Substitutions in a nanobody directed at an HTH araC/xylS-type protein

The target was an HTH araC/xylS-type domain-containing protein from Gammaproteobacteria.

Target sequence: MNQYDTILALLGWIESNLTKRLTIERVSDKSGYTKFHLQRMFKSVTGRSICAYIRGRQLSMAAMELRMTKRPIIDIAAAWHFDSQQSFTRAFKKQFGYTPARYRKSDDWELEGMEIPLYLVSVDVAACISK

Starting nanobody, numbered sequentially along the chain: QVQLQESGGGLVQAGGSLRLSCAASGSISAFLFIGWYRQAPGKEREFVAAIFLNGYILYADSVKGRFTISRDNAKNTVYLQMNSLKPEDTAVYYCAVPDLVGSAGFYWGQGTQVTVSS

Backbone model:
């Protein structure tokens, strides 16, 4: 199985398991590669570390939940496995440019900072690798 | 391009039910989610429900327990079952998908009117 096919399968698995606590150990075990080899392979294919990708996707799901529900921010942070509301706020602001509270109150959908599942753009990733 | 066609709207008495459908075509495999929004006269468009490709479902608090969203992947169709309808549910209902390629935003259908009389 080539490097591209391995990463595509992993992206699908990550997306199906985003609601779980996904550690590099769990992702490594699923892939059958060591953590170091997997990290290098994942970054080579996607341009991102595994952890940054997972966090970006989880923050994107949280952003949608912030806009769509009135669920307390601390509960959203916990549901997406952040250790504290403070760590959630910091990571969220880095990705979206707004605190969770401000993002929730915006009048329009803010899609800037929204990170989509990479398997939805797999043609572009495949093209980059194949060259 | 994505094309969205809503159907199933109509006039119903309070306490009644309607089922809305959103048939989607075009590059649907790239959709992160398909959602329902509504807009009452003189009000801003508001979120109702969404179903994600990964199976995650969200509801607005105002409809939770009364509305159920589902999808039929074979028909590329999303349904909104609306039970226990109230006059406050009166609005034009739109389905929407995010624009993953272009500028930030959504593709919208033309809408279907739902009117709930007391």
């Amino acid at each position: 199985m080539n490097q591209y096919d391995t990463i595509l399968a992993l992206l699908g698995w990550i997306e199906s398991n985003l609601t779980k606590r996904l550690t590099i150990e769990r992702v490594s075990d699923k892939s059958g590669y060591t953590k170091f080899h997997l990290q290098r392979m994942f970054k080579s294919v996607t341009g991102r570390s595994i952890c940054a990708y997972i966090r970006g996707r989880q923050l994107s799901m949280a952003a949608m939940e912030l806009r769509m529900t009135k669920r307390p921010i601390i509960d959203i942070a916990a549901a997406w496995h952040f250790d504290s509301q403070q760590s959630f706020t910091r990571a969220f602001k880095k990705q979206f440019g707004y605190t969770p509270a401000r993002y929730r109150k915006s009048d329009d959908w803010e899609l800037e900072g929204m990170e989509i599942p990479l398997y939805l753009v797999s043609v572009d990733v495949a093209a980059c690798i194949s060259k | 391009q994505v094309q969205l066609q809503e159907s199933g709207g109509g006039l119903v008495q309070a306490g009644g039910s309607l089922r809305l459908s959103c048939a989607a075509s075009g590059s649907i495999s790239a959709f992160l989610f398909i959602g329902w929004y509504r807009q009452a006269p003189g009000k801003e468009r508001e979120f109702v429900a969404a179903i994600f490709l990964n199976g995650y479902i969200l509801y607005a608090d105002s409809v939770k327990g009364r509305f159920t969203i589902s999808r039929d992947n074979a028909k590329n169709t999303v349904y909104l079952q609306m039970n226990s309808l109230k006059p406050e549910d009166t609005a034009v209902y739109y389905c929407a998908v995010p624009d993953l390629v272009g500028s930030a935003g959504f593709y919208w259908g033309q809408g279907t009117q739902v009117t709930v009389s007391s």

All structures and effects described here were computed, and none was confirmed by experiment.

L32F/F33L/F106A altered binder Leu32, which lay against target Met64 and Pro117, binder Phe33, which covered target Met64 and Met68, and binder Phe106, which met target Trp109. The mutant was predicted to bind worse than the starting design, which remained the parent. It could not be placed reliably on the target, and no single substitution could be blamed.

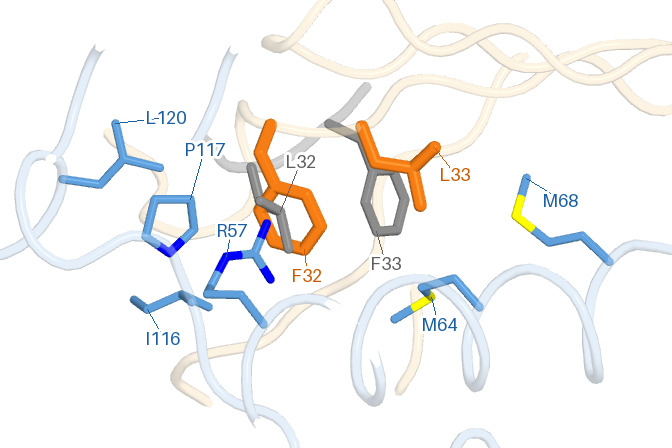
L32F/F33L near target Met64, Met68 and Pro117, with old side chains in gray, new ones in orange and target residues in blue. Throughout, dashed lines are the polar contacts of just the one model drawn; some don't hold up in repeat predictions, and the text doesn't count them.

Y56V replaced a CDR2 tyrosine that contacted target Met61 and Trp80 and hydrogen-bonded to target Glu65. This mutant underperformed in silico and had no well-defined binding mode. Valine probably lacked the reach of the ring, and it had no hydroxyl to offer the glutamate.

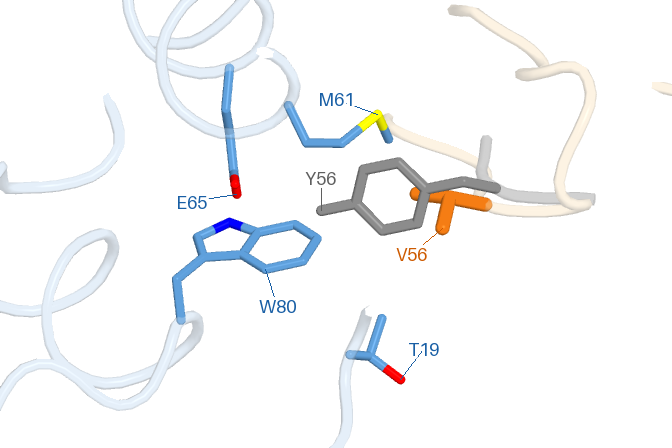
Y56V with target Thr19, Met61, Glu65 and Trp80.

L58P changed a CDR2 leucine that rested against target Glu65. The result was expected to be a far weaker binder, and its position on the target was uncertain. Proline, which restricts the backbone and lacks an amide hydrogen, may have distorted the strand that also carried binder Tyr56.

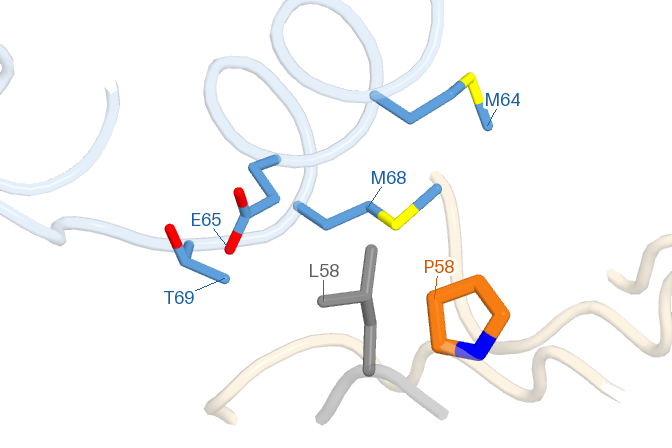
L58P with target Met64, Glu65, Met68 and Thr69.

A104F enlarged a CDR3 alanine that had no consistent contact with the target. The mutant was predicted to bind worse. No dependable complex emerged, so poor accommodation of the ring was only a possible explanation.

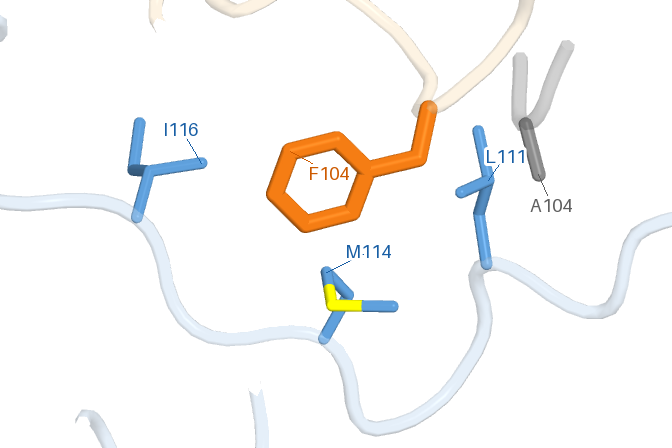
A104F superimposed on the parent's pose, with target Leu111, Met114 and Ile116.

L53S exchanged a CDR2 leucine that only grazed target Tyr119 and Leu120. It outperformed the parent in silico and was carried forward. Binder Ser53 formed a hydrogen bond to target Tyr119, suggesting that a small polar group suited this site better than a hydrophobic one with little to rest against.

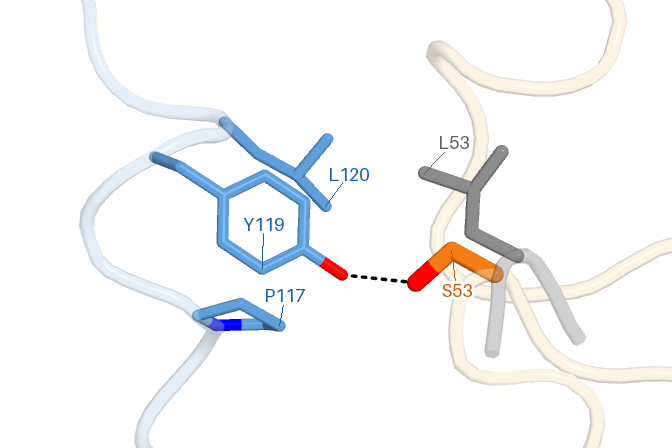
L53S with target Pro117, Tyr119 and Leu120.

F52Y/D99G/G105E involved binder Phe52, which spanned target Met61, Met64 and Met68, and the CDR3 residues Asp99 and Gly105, which brushed target Leu111 and Trp109, respectively. Predicted binding was far worse. Binder Tyr52 no longer engaged target Met68, Gly99 had no stable partner, and Glu105 stayed marginal. Binder Leu58 also lost target Met68, although binder Leu32 and Phe47 gained contact with target Met64 and Thr69, respectively. A hydroxyl may have been unwelcome among the methionines, but its effect was not separated from the CDR3 changes.

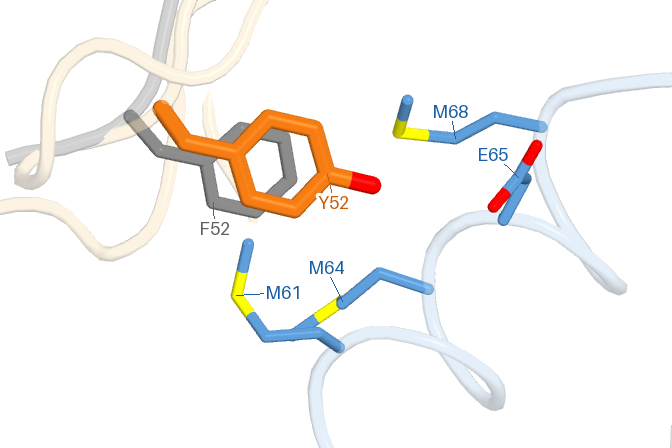
F52Y with target Met61, Met64, Glu65 and Met68.

A104L put a leucine in place of the CDR3 alanine, which still made no regular target contact. The mutant was expected to be a weaker binder. Binder Leu104 did reach target Leu111, so the contacts did not explain the decline.

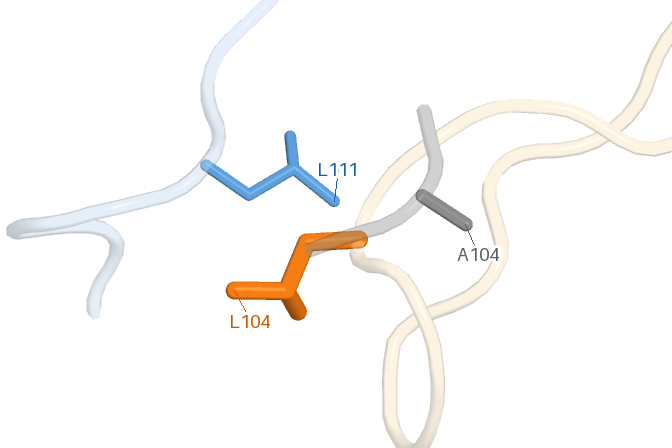
A104L beside target Leu111, with the parent superimposed on the mutant's pose.

S53Y replaced the binder serine that hydrogen-bonded to target Tyr119. It underperformed in silico by a wide margin, leaving no trustworthy model of the complex. Tyrosine also carries a hydroxyl, so its bulk was the likelier problem, consistent with the earlier preference for serine over leucine.

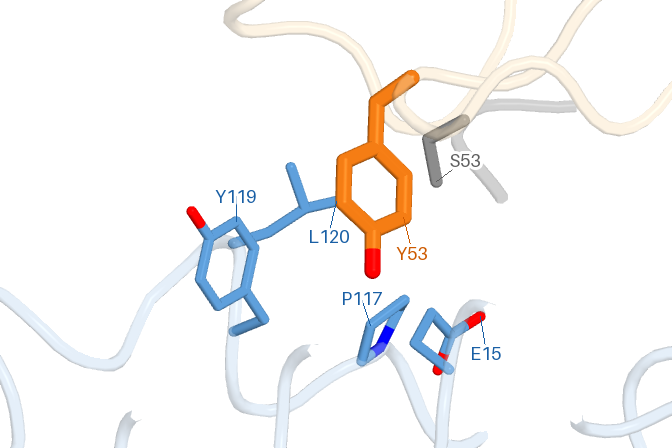
S53Y with target Glu15, Pro117, Tyr119 and Leu120.

F106L substituted the CDR3 phenylalanine that lay against target Trp109. This mutant was predicted to bind better and became the parent, now carrying L53S/F106L. Binder Leu106 kept the same partner. The smaller aliphatic side chain may have fitted the indole more comfortably, although the contacts alone showed no reason for the gain.

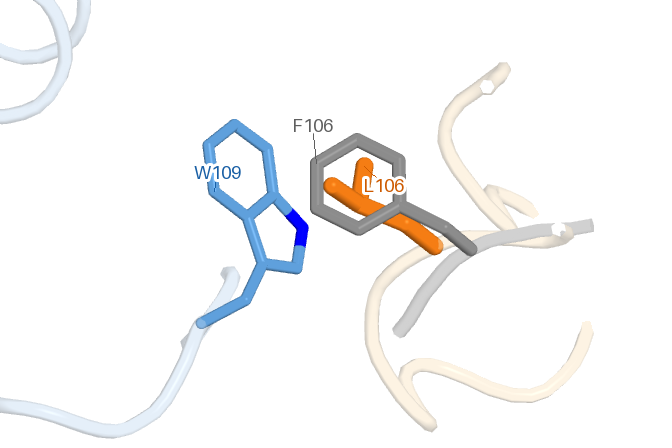
F106L with target Trp109.

A104L was then made in this new parent, where binder Ala104 again had no stable partner. A far weaker binder was expected from the prediction. This time the leucine lay against target Glu110, a charged residue and plausibly a poor match. Since every enlargement so far had been unfavorable, however, a need for a small residue in this part of CDR3 was the simpler inference.

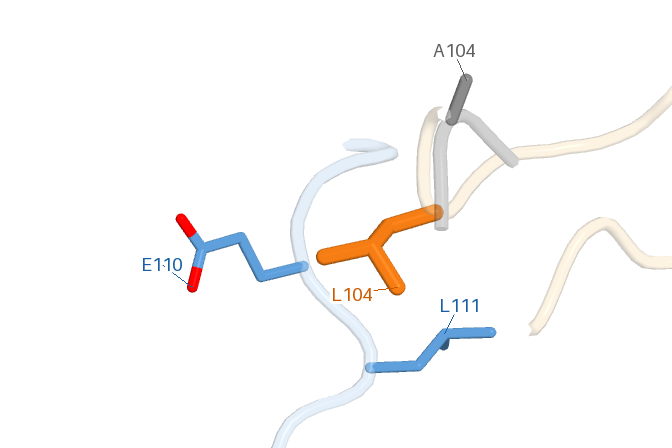
A104L with target Glu110 and Leu111.

A50E changed a CDR2 alanine that sat against target Met68. The mutant was predicted to bind far worse and adopted no reliable orientation. A larger, charged side chain was probably hard to fit and costly to desolvate beside the nonpolar methionine.

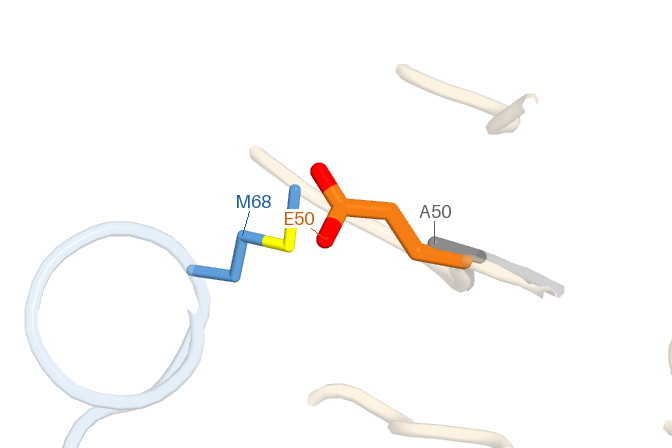
A50E superimposed on the parent's pose, with target Met68.

F33L/Y59T/P98I altered binder Phe33, which bridged target Met64, Met68 and Trp109, along with binder Tyr59 and Pro98, which lightly touched target Thr69 and Trp109, respectively. The combination greatly underperformed in silico. Binder Leu33 retained only target Met68 and binder Thr59 had no regular contact, while binder Ile98 met target Met64 and Trp109. Framework Tyr37 and Phe47 picked up target Met68 and Thr69, respectively, but binder Phe52 lost target Met68 and binder Ser53 lost its hydrogen bond. Removing the bridging ring may have shifted the interface, although F33L was never tested alone.

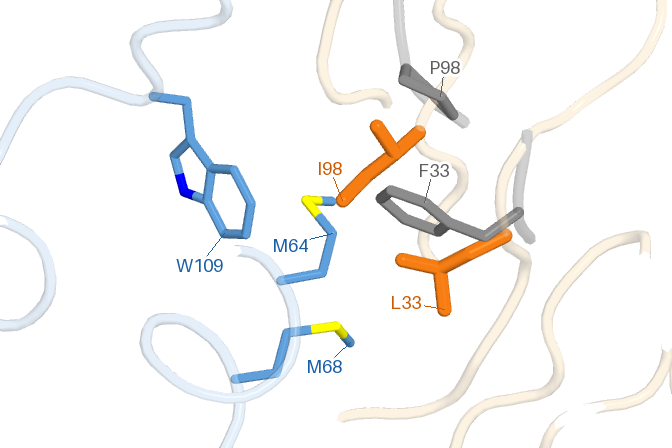
F33L/P98I with target Met64, Met68 and Trp109.

I34R/P98L/L100V changed binder Ile34, which had no consistent target contact, binder Pro98, which skimmed target Trp109, and binder Leu100, which skimmed target Leu111 and Ile116. The mutant was expected to be a stronger binder, and all three substitutions were kept. Binder Leu98 now packed against target Trp109 and Leu111, and binder Val100 against target Leu111 and Ile116. Binder Arg34 found no partner, and the hydrogen bond from binder Ser53 to target Tyr119 was lost. Closer hydrophobic packing by CDR3 was the likely benefit, but individual contributions were not resolved.

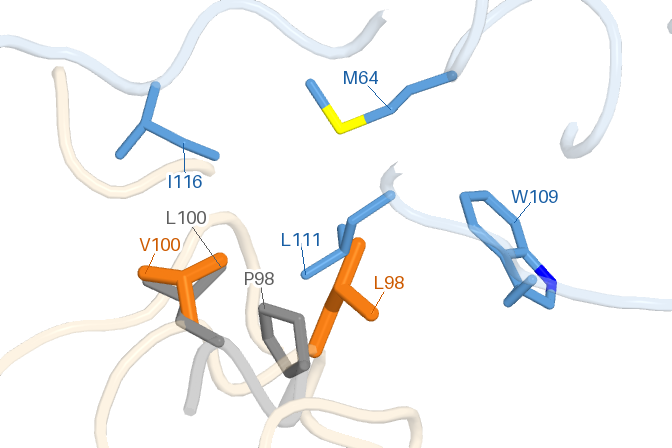
P98L/L100V with target Met64, Trp109, Leu111 and Ile116.

S53N replaced the CDR2 serine, by now only in glancing contact with target Pro117, Tyr119 and Leu120. The mutant was predicted to bind about as well as the parent, which was retained. Binder Asn53 restored a hydrogen bond to target Tyr119, and binder Leu98 gained contact with target Met64. Modest size and polarity therefore seemed to matter more at position 53 than the bond itself.

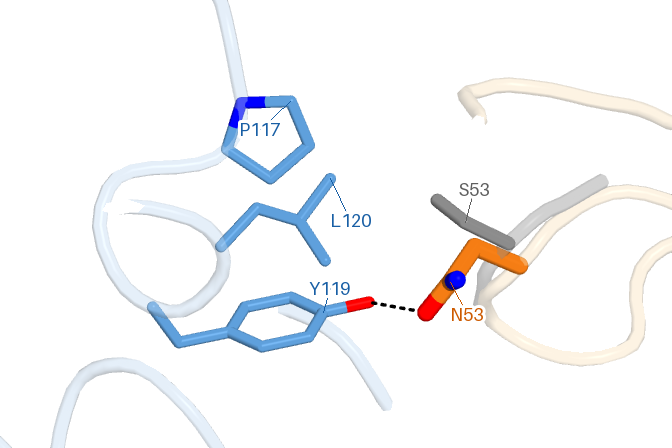
S53N with target Pro117, Tyr119 and Leu120.

F52P exchanged the CDR2 phenylalanine lying across target Met61, Met64 and Met68. It underperformed the parent in silico. Binder Pro52 kept the first two methionines but not Met68, as had happened with tyrosine. That loss was a plausible cause, perhaps compounded by the backbone constraint of proline.

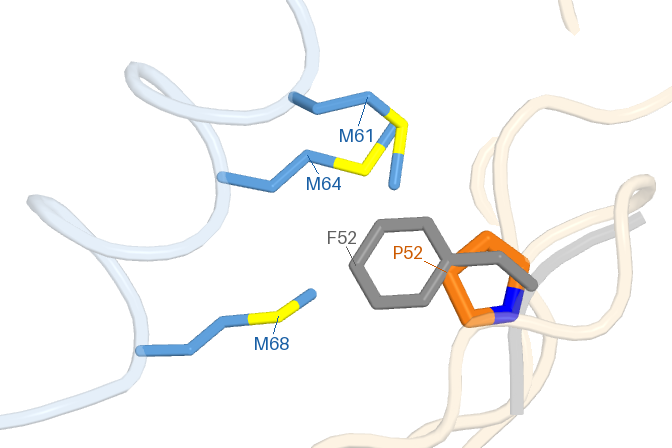
F52P with target Met61, Met64 and Met68.

L32T/S53I/N54Y changed binder Leu32, which contacted target Met64, Met114 and Pro117, binder Ser53, which grazed target Pro117, Tyr119 and Leu120, and binder Asn54, which lay against target Glu15 and hydrogen-bonded to it. The mutant was predicted to bind far worse and was not kept. Its binding mode was unresolved. Reduced hydrophobicity at position 32, added bulk at 53 and removal of the amide at 54 could each have contributed.

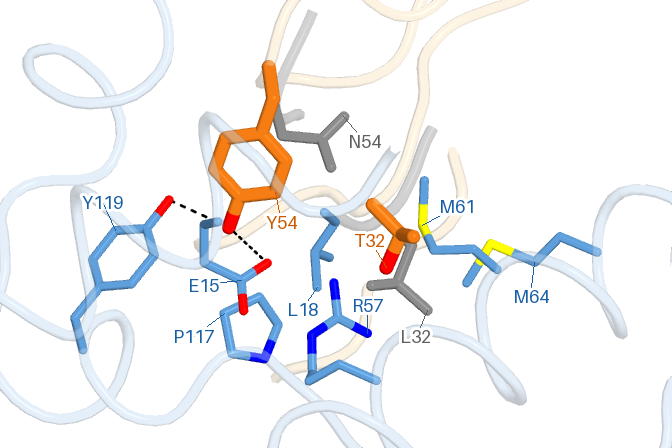
L32T/N54Y among target residues including Glu15, Met64, Pro117 and Tyr119.

The best design overall carried I34R/L53S/P98L/L100V/F106L. It was predicted to bind far better than the starting nanobody, and its interface was modelled with confidence.

Final sequence: QVQLQESGGGLVQAGGSLRLSCAASGSISAFLFRGWYRQAPGKEREFVAAIFSNGYILYADSVKGRFTISRDNAKNTVYLQMNSLKPEDTAVYYCAVLDVVGSAGLYWGQGTQVTVSS

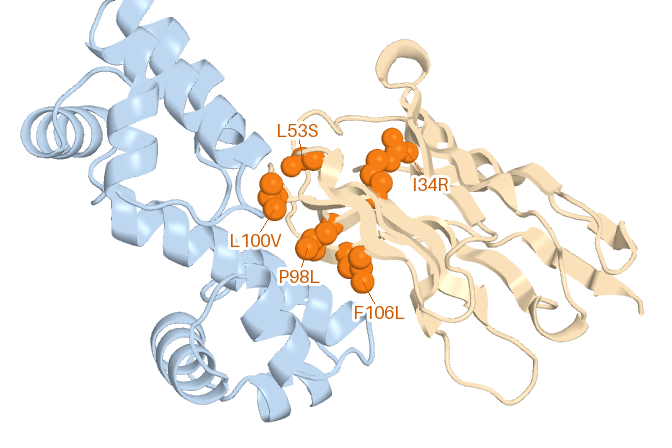
The final complex, with the target in pale blue, the binder in pale orange and side chains that differ from the start as orange spheres.

Taken together, the predictions favored a nonpolar cover for the helical target residues Met61, Met64 and Met68. The binder supplied it through aromatic Phe33, Phe47, Phe52 and Tyr56, together with Leu32 and the small Ala50. Around this core, binder Tyr56 also reached target Thr19 and Trp80, binder Leu58 lay against target Glu65, and binder Asn54 hydrogen-bonded to target Glu15. On the target loop bearing Trp109, Leu111 and Ile116, the favored arrangement was aliphatic, with binder Leu98, Val100 and Leu106. Binder position 53 did best with a small polar residue, either serine or asparagine.

The predictions disfavored bulk at binder positions 53 and 104, glutamate at 50, proline at 52 or 58, and valine in place of the ring at 56. Mutants in which binder position 52 lost target Met68 were consistently predicted to bind worse, even when they gained contacts elsewhere.